Q: The target is the peptidyl-prolyl cis-trans isomerase PIN4 from Fusarium.

Target sequence: MGKNDKKGADKGGKAKGGDKGKDAKDTKDSGSGGKAKGAQSINVRHILCEKHAKKEEALAKLNDGVKFDEVAREYSEDKARQGGSLGWKTKGSLDPKFEEVAFALETSTTNSPKFVEVKTGFGYHIIMVEGRK

Starting minibinder: DYYYNSMMMGPYRDKKGNIVARVYFFYPDPRPPDGARWALELKSGRMVAFKTKEEMLRYAEENLQ

In silico complex, binder last:
């Protein structure tokens, strides 16, 4: 278990590699809609915006085909320099509302992202999942 | 030495609309002291940690207005 420095905390992603975990449970039907039944962990990114208008700009960029990680670098108020990457997260480790949505998402890539929005009392999250295991 | 993995949830604003803290949610690995899951990062840089969102919000209403 590594720990990033708190100084410049948004810089660099999870470059540690200790979170590797290939999703070995992918023998399921592709038509299952990306709900990874039995998955214990997801590799997740988010774009955090407090303000509605900023979130709408981020969505517009995503819908224009800008890569998810690039939009995160420009718009996200969390983990911007990591392209929004939170890394591998085990079920139970994320905010419950965020987690419910994220674990239900179909996997995708930053170049062709499948994403959903969640509004909390603190802001808007645009969420995508890159892997499951 | 204090460093915990967390995600930012957004700013906390006082009644005048000023950002007076930032809200974080802690991952359990490494686990924060006392099992805390929520925190406020104050403008001073000081972190105050809480087991629940409700405790954090109560603190903010009582102390950060």
């Amino acid at each position: 278990m590594g720990k990033n420095d708190k100084k410049g905390a948004d810089k660099g992603g999870k470059a540690k590699g200790g979170d590797k975990g290939k999703d070995a449970k992918d023998t399921k039907d592709s038509g299952s809609g990306g709900k990874a039944k039995g998955a214990q962990s997801i590799n997740v990114r988010h774009i955090l915006c407090e303000k509605h208008a900023k979130k709408e700009e981020a969505l517009a960029k995503l819908n224009d085909g800008v890569k998810f990680d690039e939009v995160a670098r420009e718009y996200s108020e969390d983990k911007a320099r990591q392209g929004g990457s939170l890394g591998w997260k085990t079920k139970g480790s994320l905010d419950p509302k965020f987690e419910e949505v994220a674990f239900a998402l179909e996997t995708s890539t930053t170049n062709s992202p499948k994403f959903v929005e969640v509004k909390t009392g603190f802001g808007y999250h645009i969420i995508m999942v890159e892997g499951r295991k | 030495d204090y460093y915990y993995n967390s995600m930012m949830m957004g700013p906390y604003r006082d009644k005048k609309g000023n950002i007076v803290a930032r809200v974080y949610f802690f991952y359990p690995d490494p686990r924060p002291p006392d099992g805390a899951r929520w925190a406020l990062e104050l403008k001073s840089g000081r972190m105050v940690a809480f087991k629940t969102k409700e405790e954090m919000l109560r603190y903010a209403e009582e102390n950060l207005q």

A: Every structure and binding outcome here is computed, not measured, and reflects a prediction model's assessment of the interface.

Q: The binder's Trp38, in strand 3, rests against the target's Phe122. What does glutamine in place of Trp38 do?

A: The modelled interaction gets weaker. Gln38 makes no lasting contact, probably because a small polar amide cannot cover a phenyl ring as tryptophan does. The starting design remains the template, the best design so far.

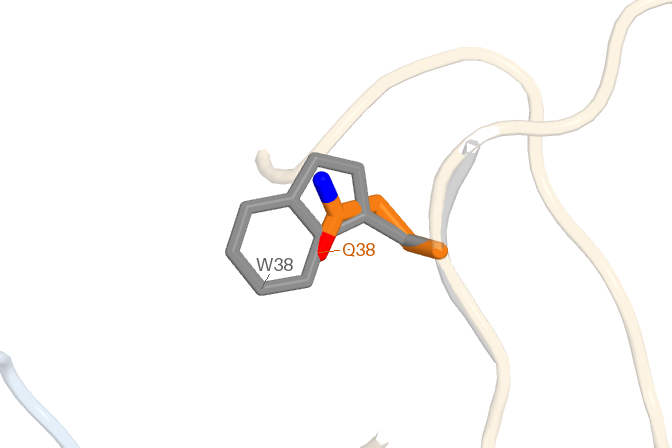
Glutamine (orange) in place of Trp38 (gray), with no target residue, blue in close-ups, near enough to draw. Each close-up shows one of several predicted models, with close polar atoms joined by dashes; the text counts only contacts that most of the models share.

Q: In binder strand 1, Met8 touches the target's Leu48 and Asp78, and Pro11 its Glu50. What about arginine in place of Met8 with alanine in place of Pro11?

A: This variant is predicted to boost binding and becomes the template. Arg8 keeps methionine's contacts, adding a salt bridge to target Glu50 and a hydrogen bond to the target backbone at Glu77. Ala11 bonds backbone to backbone with target Phe122, plausibly using the amide hydrogen proline lacks. The binder's Arg22 now pairs with Glu50, while its Arg13 switches to that residue's backbone. Either edit could explain the gain.

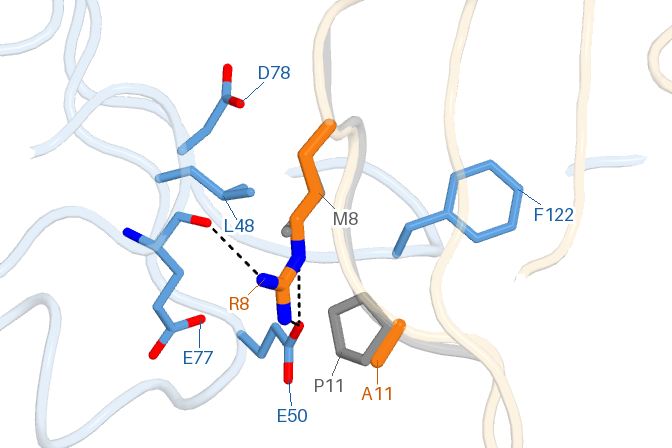
Arginine in place of Met8 and alanine in place of Pro11, with target Leu48, Glu50, Glu77, Asp78 and Phe122.

Q: Leu57, in the binder's helix, leans on target Phe122. How does glutamate in place of Leu57 fare?

A: It is predicted to diminish binding sharply. Glu57 only grazes the ring, and a carboxylate likely suits this nonpolar spot poorly.

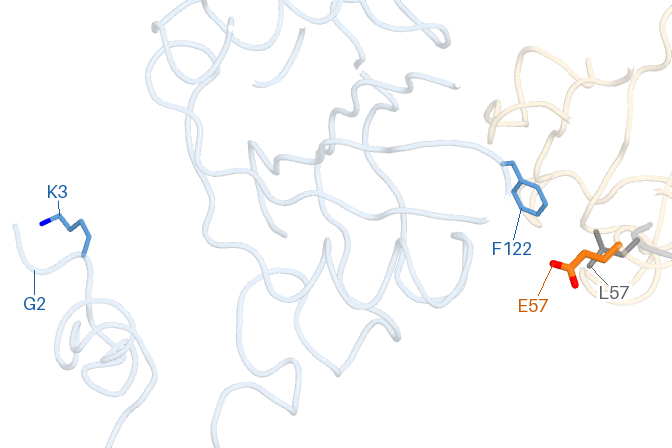
Glutamate in place of Leu57, near target Gly2, Lys3 and Phe122.

Q: The binder's Arg8 and, in strand 2, Arg22 both pair with target Glu50. Suppose there is methionine in place of Arg8 and lysine in place of Arg22?

A: The modelled interaction gets much weaker. Met8 still lies against target Leu48, Glu77 and Asp78, but neither position holds Glu50, although binder Arg13 regains its salt bridge there. Positive charge alone seems insufficient for the contact at position 22, but the edits' costs cannot be separated.

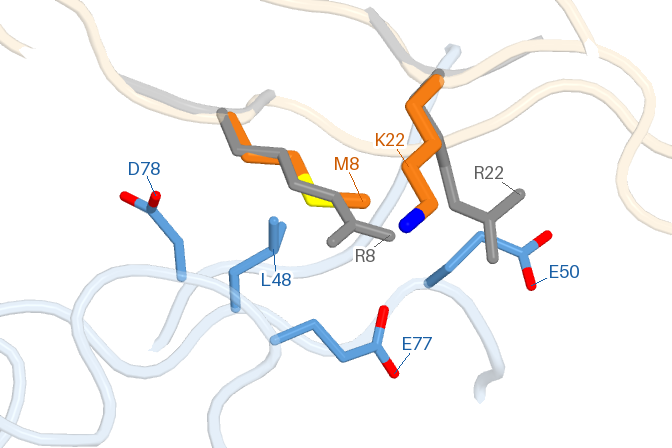
Methionine in place of Arg8 and lysine in place of Arg22, with target Leu48, Glu50, Glu77 and Asp78.

Q: In binder strand 1, Met9 meets the target's Asp95 and His125, while Gly10 skims its Leu48, Glu50 and Phe122. What of leucine in place of Met9 with phenylalanine in place of Gly10?

A: Predicted binding diminishes greatly, and the binder has no reliable placement. A ring may not fit where glycine sat, though leucine could also be responsible.

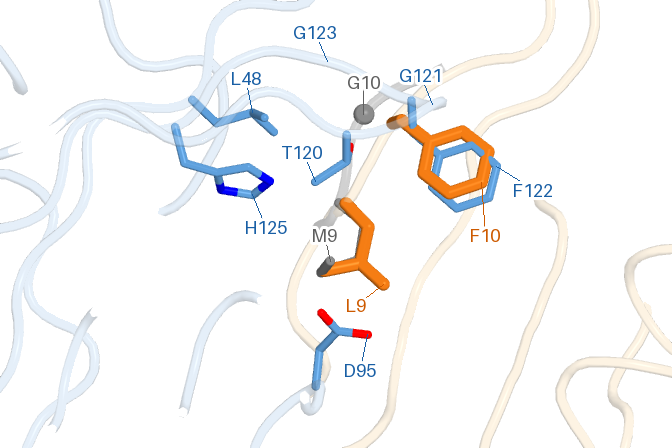
Leucine in place of Met9 and phenylalanine in place of Gly10, overlaid on the template's pose near target Leu48, Asp95, Phe122 and His125.

Q: The binder's loop residue Asn5 has no stable contact, and its Ala11 meets target Glu50 and Phe122. What follows from glutamate in place of Asn5 and arginine in place of Ala11?

A: The modelled interaction gets far weaker, leaving the pose uncertain. Arginine might crowd the close backbone pairing, but its effect is not isolated.

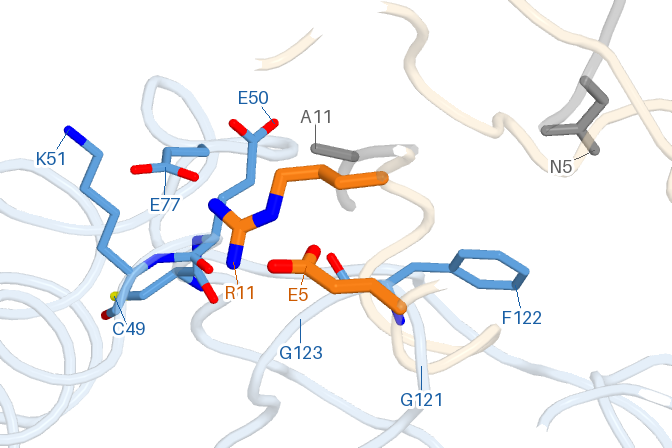
Glutamate in place of Asn5 and arginine in place of Ala11, overlaid near target Glu50, Lys51, Glu77 and Phe122.

Q: And isoleucine in place of Met9 alone, where the binder meets target Asp95 and His125?

A: That is predicted to diminish binding severely, with no dependable pose. Both branched replacements appear in much poorer variants, suggesting that this site prefers methionine's slender, flexible chain.

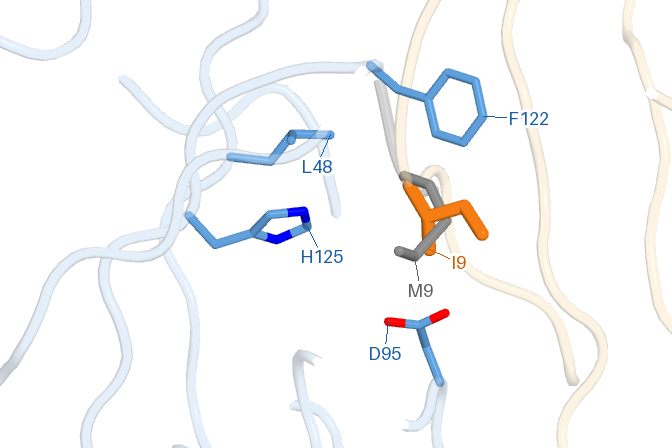
Isoleucine in place of Met9, overlaid near target Leu48, Asp95, Phe122 and His125.

Q: Lys53 in the binder's helix lies against target Phe122. What happens with leucine in place of Lys53?

A: The modelled interaction gets much weaker, and no clear arrangement emerges. Perhaps lysine's long chain covers the ring while its charge stays in water, a combination leucine cannot offer.

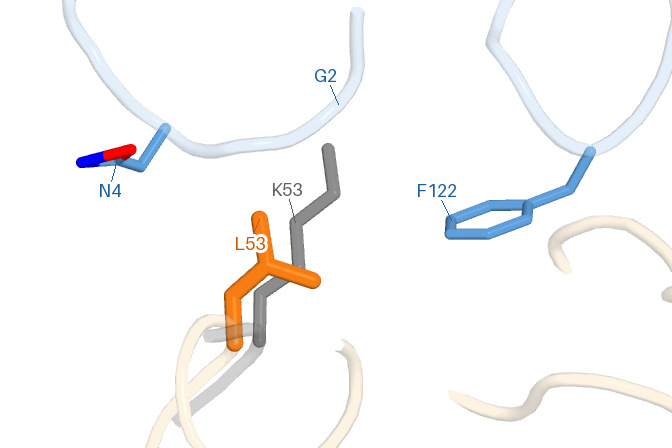
Leucine in place of Lys53, overlaid near target Gly2, Asn4 and Phe122.

Q: Its helix neighbor Glu54 has no lasting target contact. What about lysine in place of Glu54?

A: Predicted binding is essentially unchanged, and the template stays. Lys54 finds no steady partner either, which probably explains why the charge reversal is tolerated.

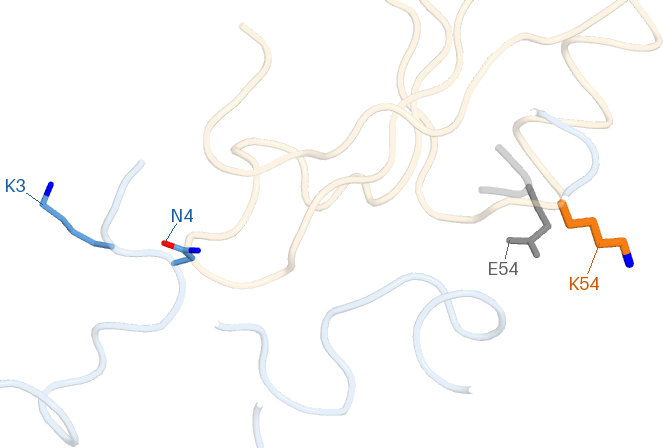
Lysine in place of Glu54, near target Lys3 and Asn4.

Q: The binder's Val23, in strand 2, and Met56, in the helix, both touch target Phe122. How do alanine in place of Val23 and leucine in place of Met56 do?

A: The modelled interaction holds about level, so neither is kept. Both new residues still touch the ring, apparently preserving enough nonpolar cover.

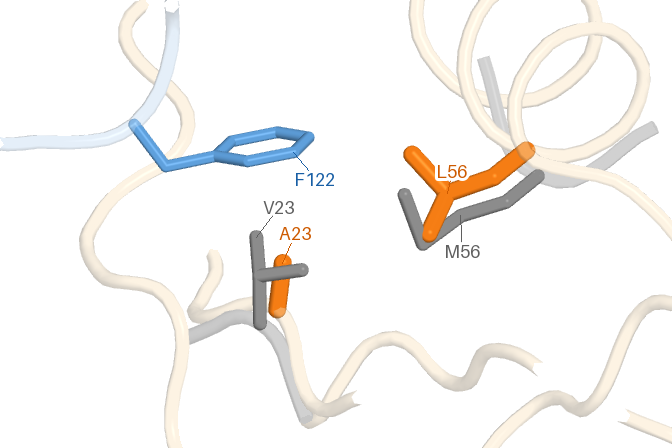
Alanine in place of Val23 and leucine in place of Met56, beside target Phe122.

Q: Arg13 in binder strand 1 hydrogen-bonds to the backbone of target Glu50. What does tyrosine in place of Arg13 give?

A: A far weaker modelled interaction, without a trustworthy pose. A rigid, neutral ring presumably cannot reproduce arginine's reach and bonding beside this acidic residue.

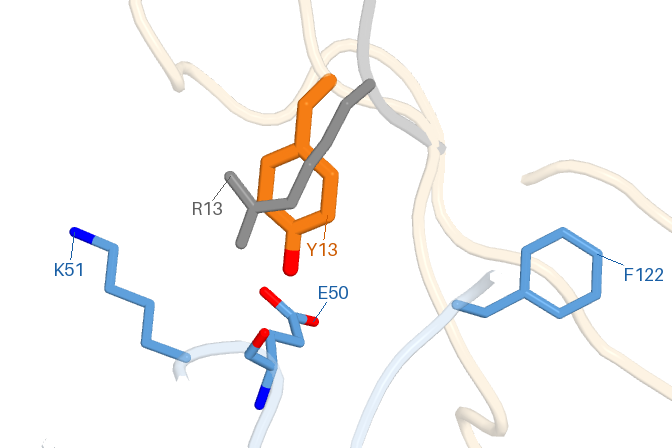
Tyrosine in place of Arg13, overlaid near target Glu50, Lys51 and Phe122.

Q: Arg37 in binder strand 3 brushes target Gly92 and Ser93, and binder Leu57 contacts target Phe122. What about proline in place of both Arg37 and Leu57?

A: The pair is predicted to diminish binding greatly. Neither proline holds a contact, and the binder's Arg8 and Arg13 lose their existing bonds to target Glu50, though Arg13 forms a salt bridge instead. Proline may distort the strand, the helix or both.

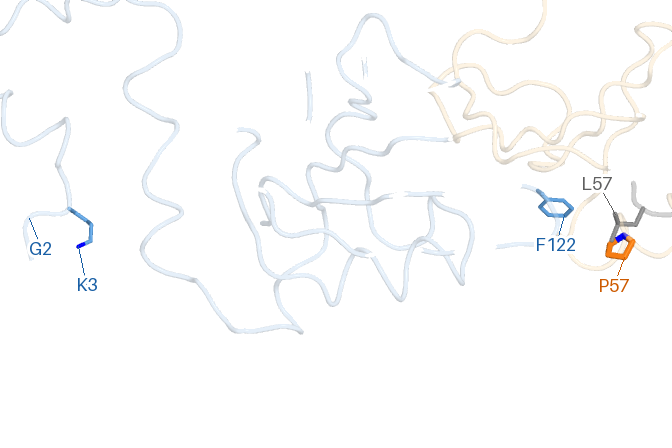
Proline in place of Leu57, near target Gly2, Lys3 and Phe122.

Q: In binder strand 1, Met7 sits on target Leu86 and Phe98, and Arg8 engages target Leu48, Glu50, Glu77 and Asp78. How about phenylalanine in place of Met7 with leucine in place of Arg8?

A: The modelled interaction gets much weaker, and the binder's position is unresolved. Leucine cannot make arginine's side-chain bonds, and phenylalanine may be too bulky; either could matter.

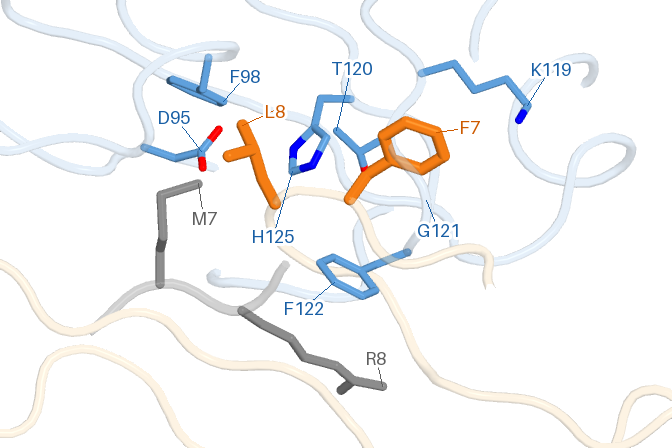
Phenylalanine in place of Met7 and leucine in place of Arg8, overlaid near target Asp95, Phe98, Phe122 and His125.

Q: Binder Arg22 forms a salt bridge with target Glu50. What does asparagine in place of Arg22 do alone?

A: Predicted binding diminishes steeply, with no settled pose. Short, neutral asparagine probably cannot hold Glu50, and lysine's earlier loss of contact also suggests a preference for arginine.

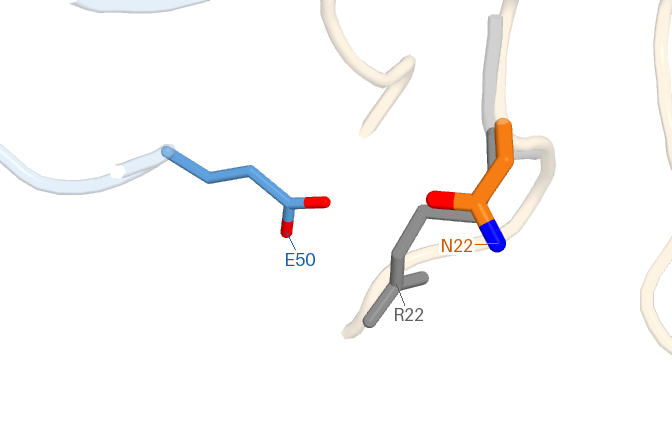
Asparagine in place of Arg22, overlaid near target Glu50.

Q: Pro28, in a binder loop, touches target Ser93. And alanine in place of Pro28?

A: The modelled interaction stays much the same, so the template stands. Ala28 keeps the contact and adds a backbone hydrogen bond with Ser93, perhaps offset by a looser loop.

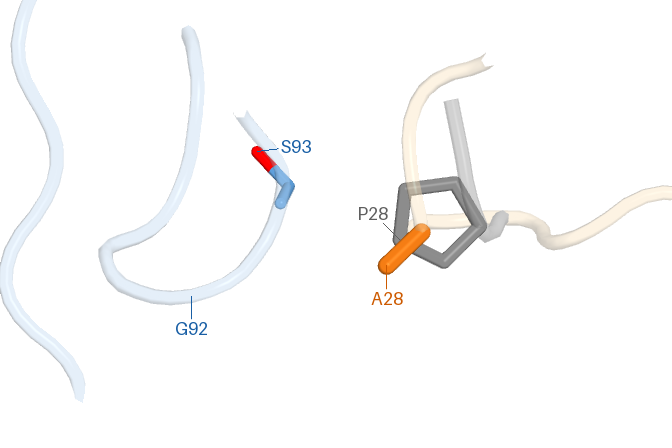
Alanine in place of Pro28, beside target Gly92 and Ser93.

Q: In the same loop, Tyr27 rests on target Lys89 and Leu94. What comes of phenylalanine in place of Tyr27?

A: The modelled interaction gets stronger, and this variant becomes the template. Phe27 keeps the same partners; elsewhere, binder Met7 gains target His46, and binder Arg8 loses its salt bridge to target Glu50. These contacts do not clearly explain the gain, though shedding a hydroxyl may make the ring easier to bury.

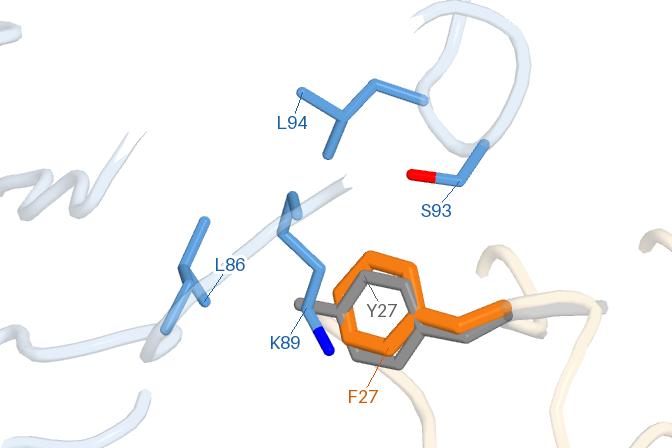
Phenylalanine in place of Tyr27, with target Leu86, Lys89, Ser93 and Leu94.

Q: Which design is best overall?

A: The one with arginine in place of Met8, alanine in place of Pro11 and phenylalanine in place of Tyr27. Its interface is confidently modelled, and its predicted binding exceeds the starting design's.

Final sequence: DYYYNSMRMGAYRDKKGNIVARVYFFFPDPRPPDGARWALELKSGRMVAFKTKEEMLRYAEENLQ

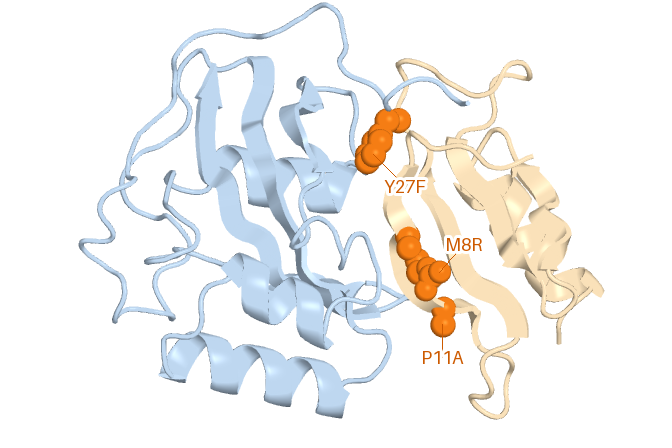
The final complex, with the target pale blue, the binder pale orange and the changed side chains as orange spheres.

Q: What does this target want from a binder?

A: The predictions favor a closely fitted first strand, with methionine at binder positions 7 and 9, arginine at 8, and small residues at 10 and 11. They also favor arginines at binder positions 13 and 22 for the target's Glu50, and phenylalanine at 27 against its Lys89 and Leu94.

The target's Phe122 is best enclosed by the binder's Trp38, Lys53 and Leu57, with some latitude among nonpolar residues at 23 and 56. Binder positions 28 and 54 also tolerate the edits tried.

The predictions argue against branching at binder position 9, replacing those arginines, leucine at 53, and polar residues at 38 or 57. Bulk at 10 or 11 and proline at 37 or 57 also look unfavorable, though that evidence comes only from paired edits.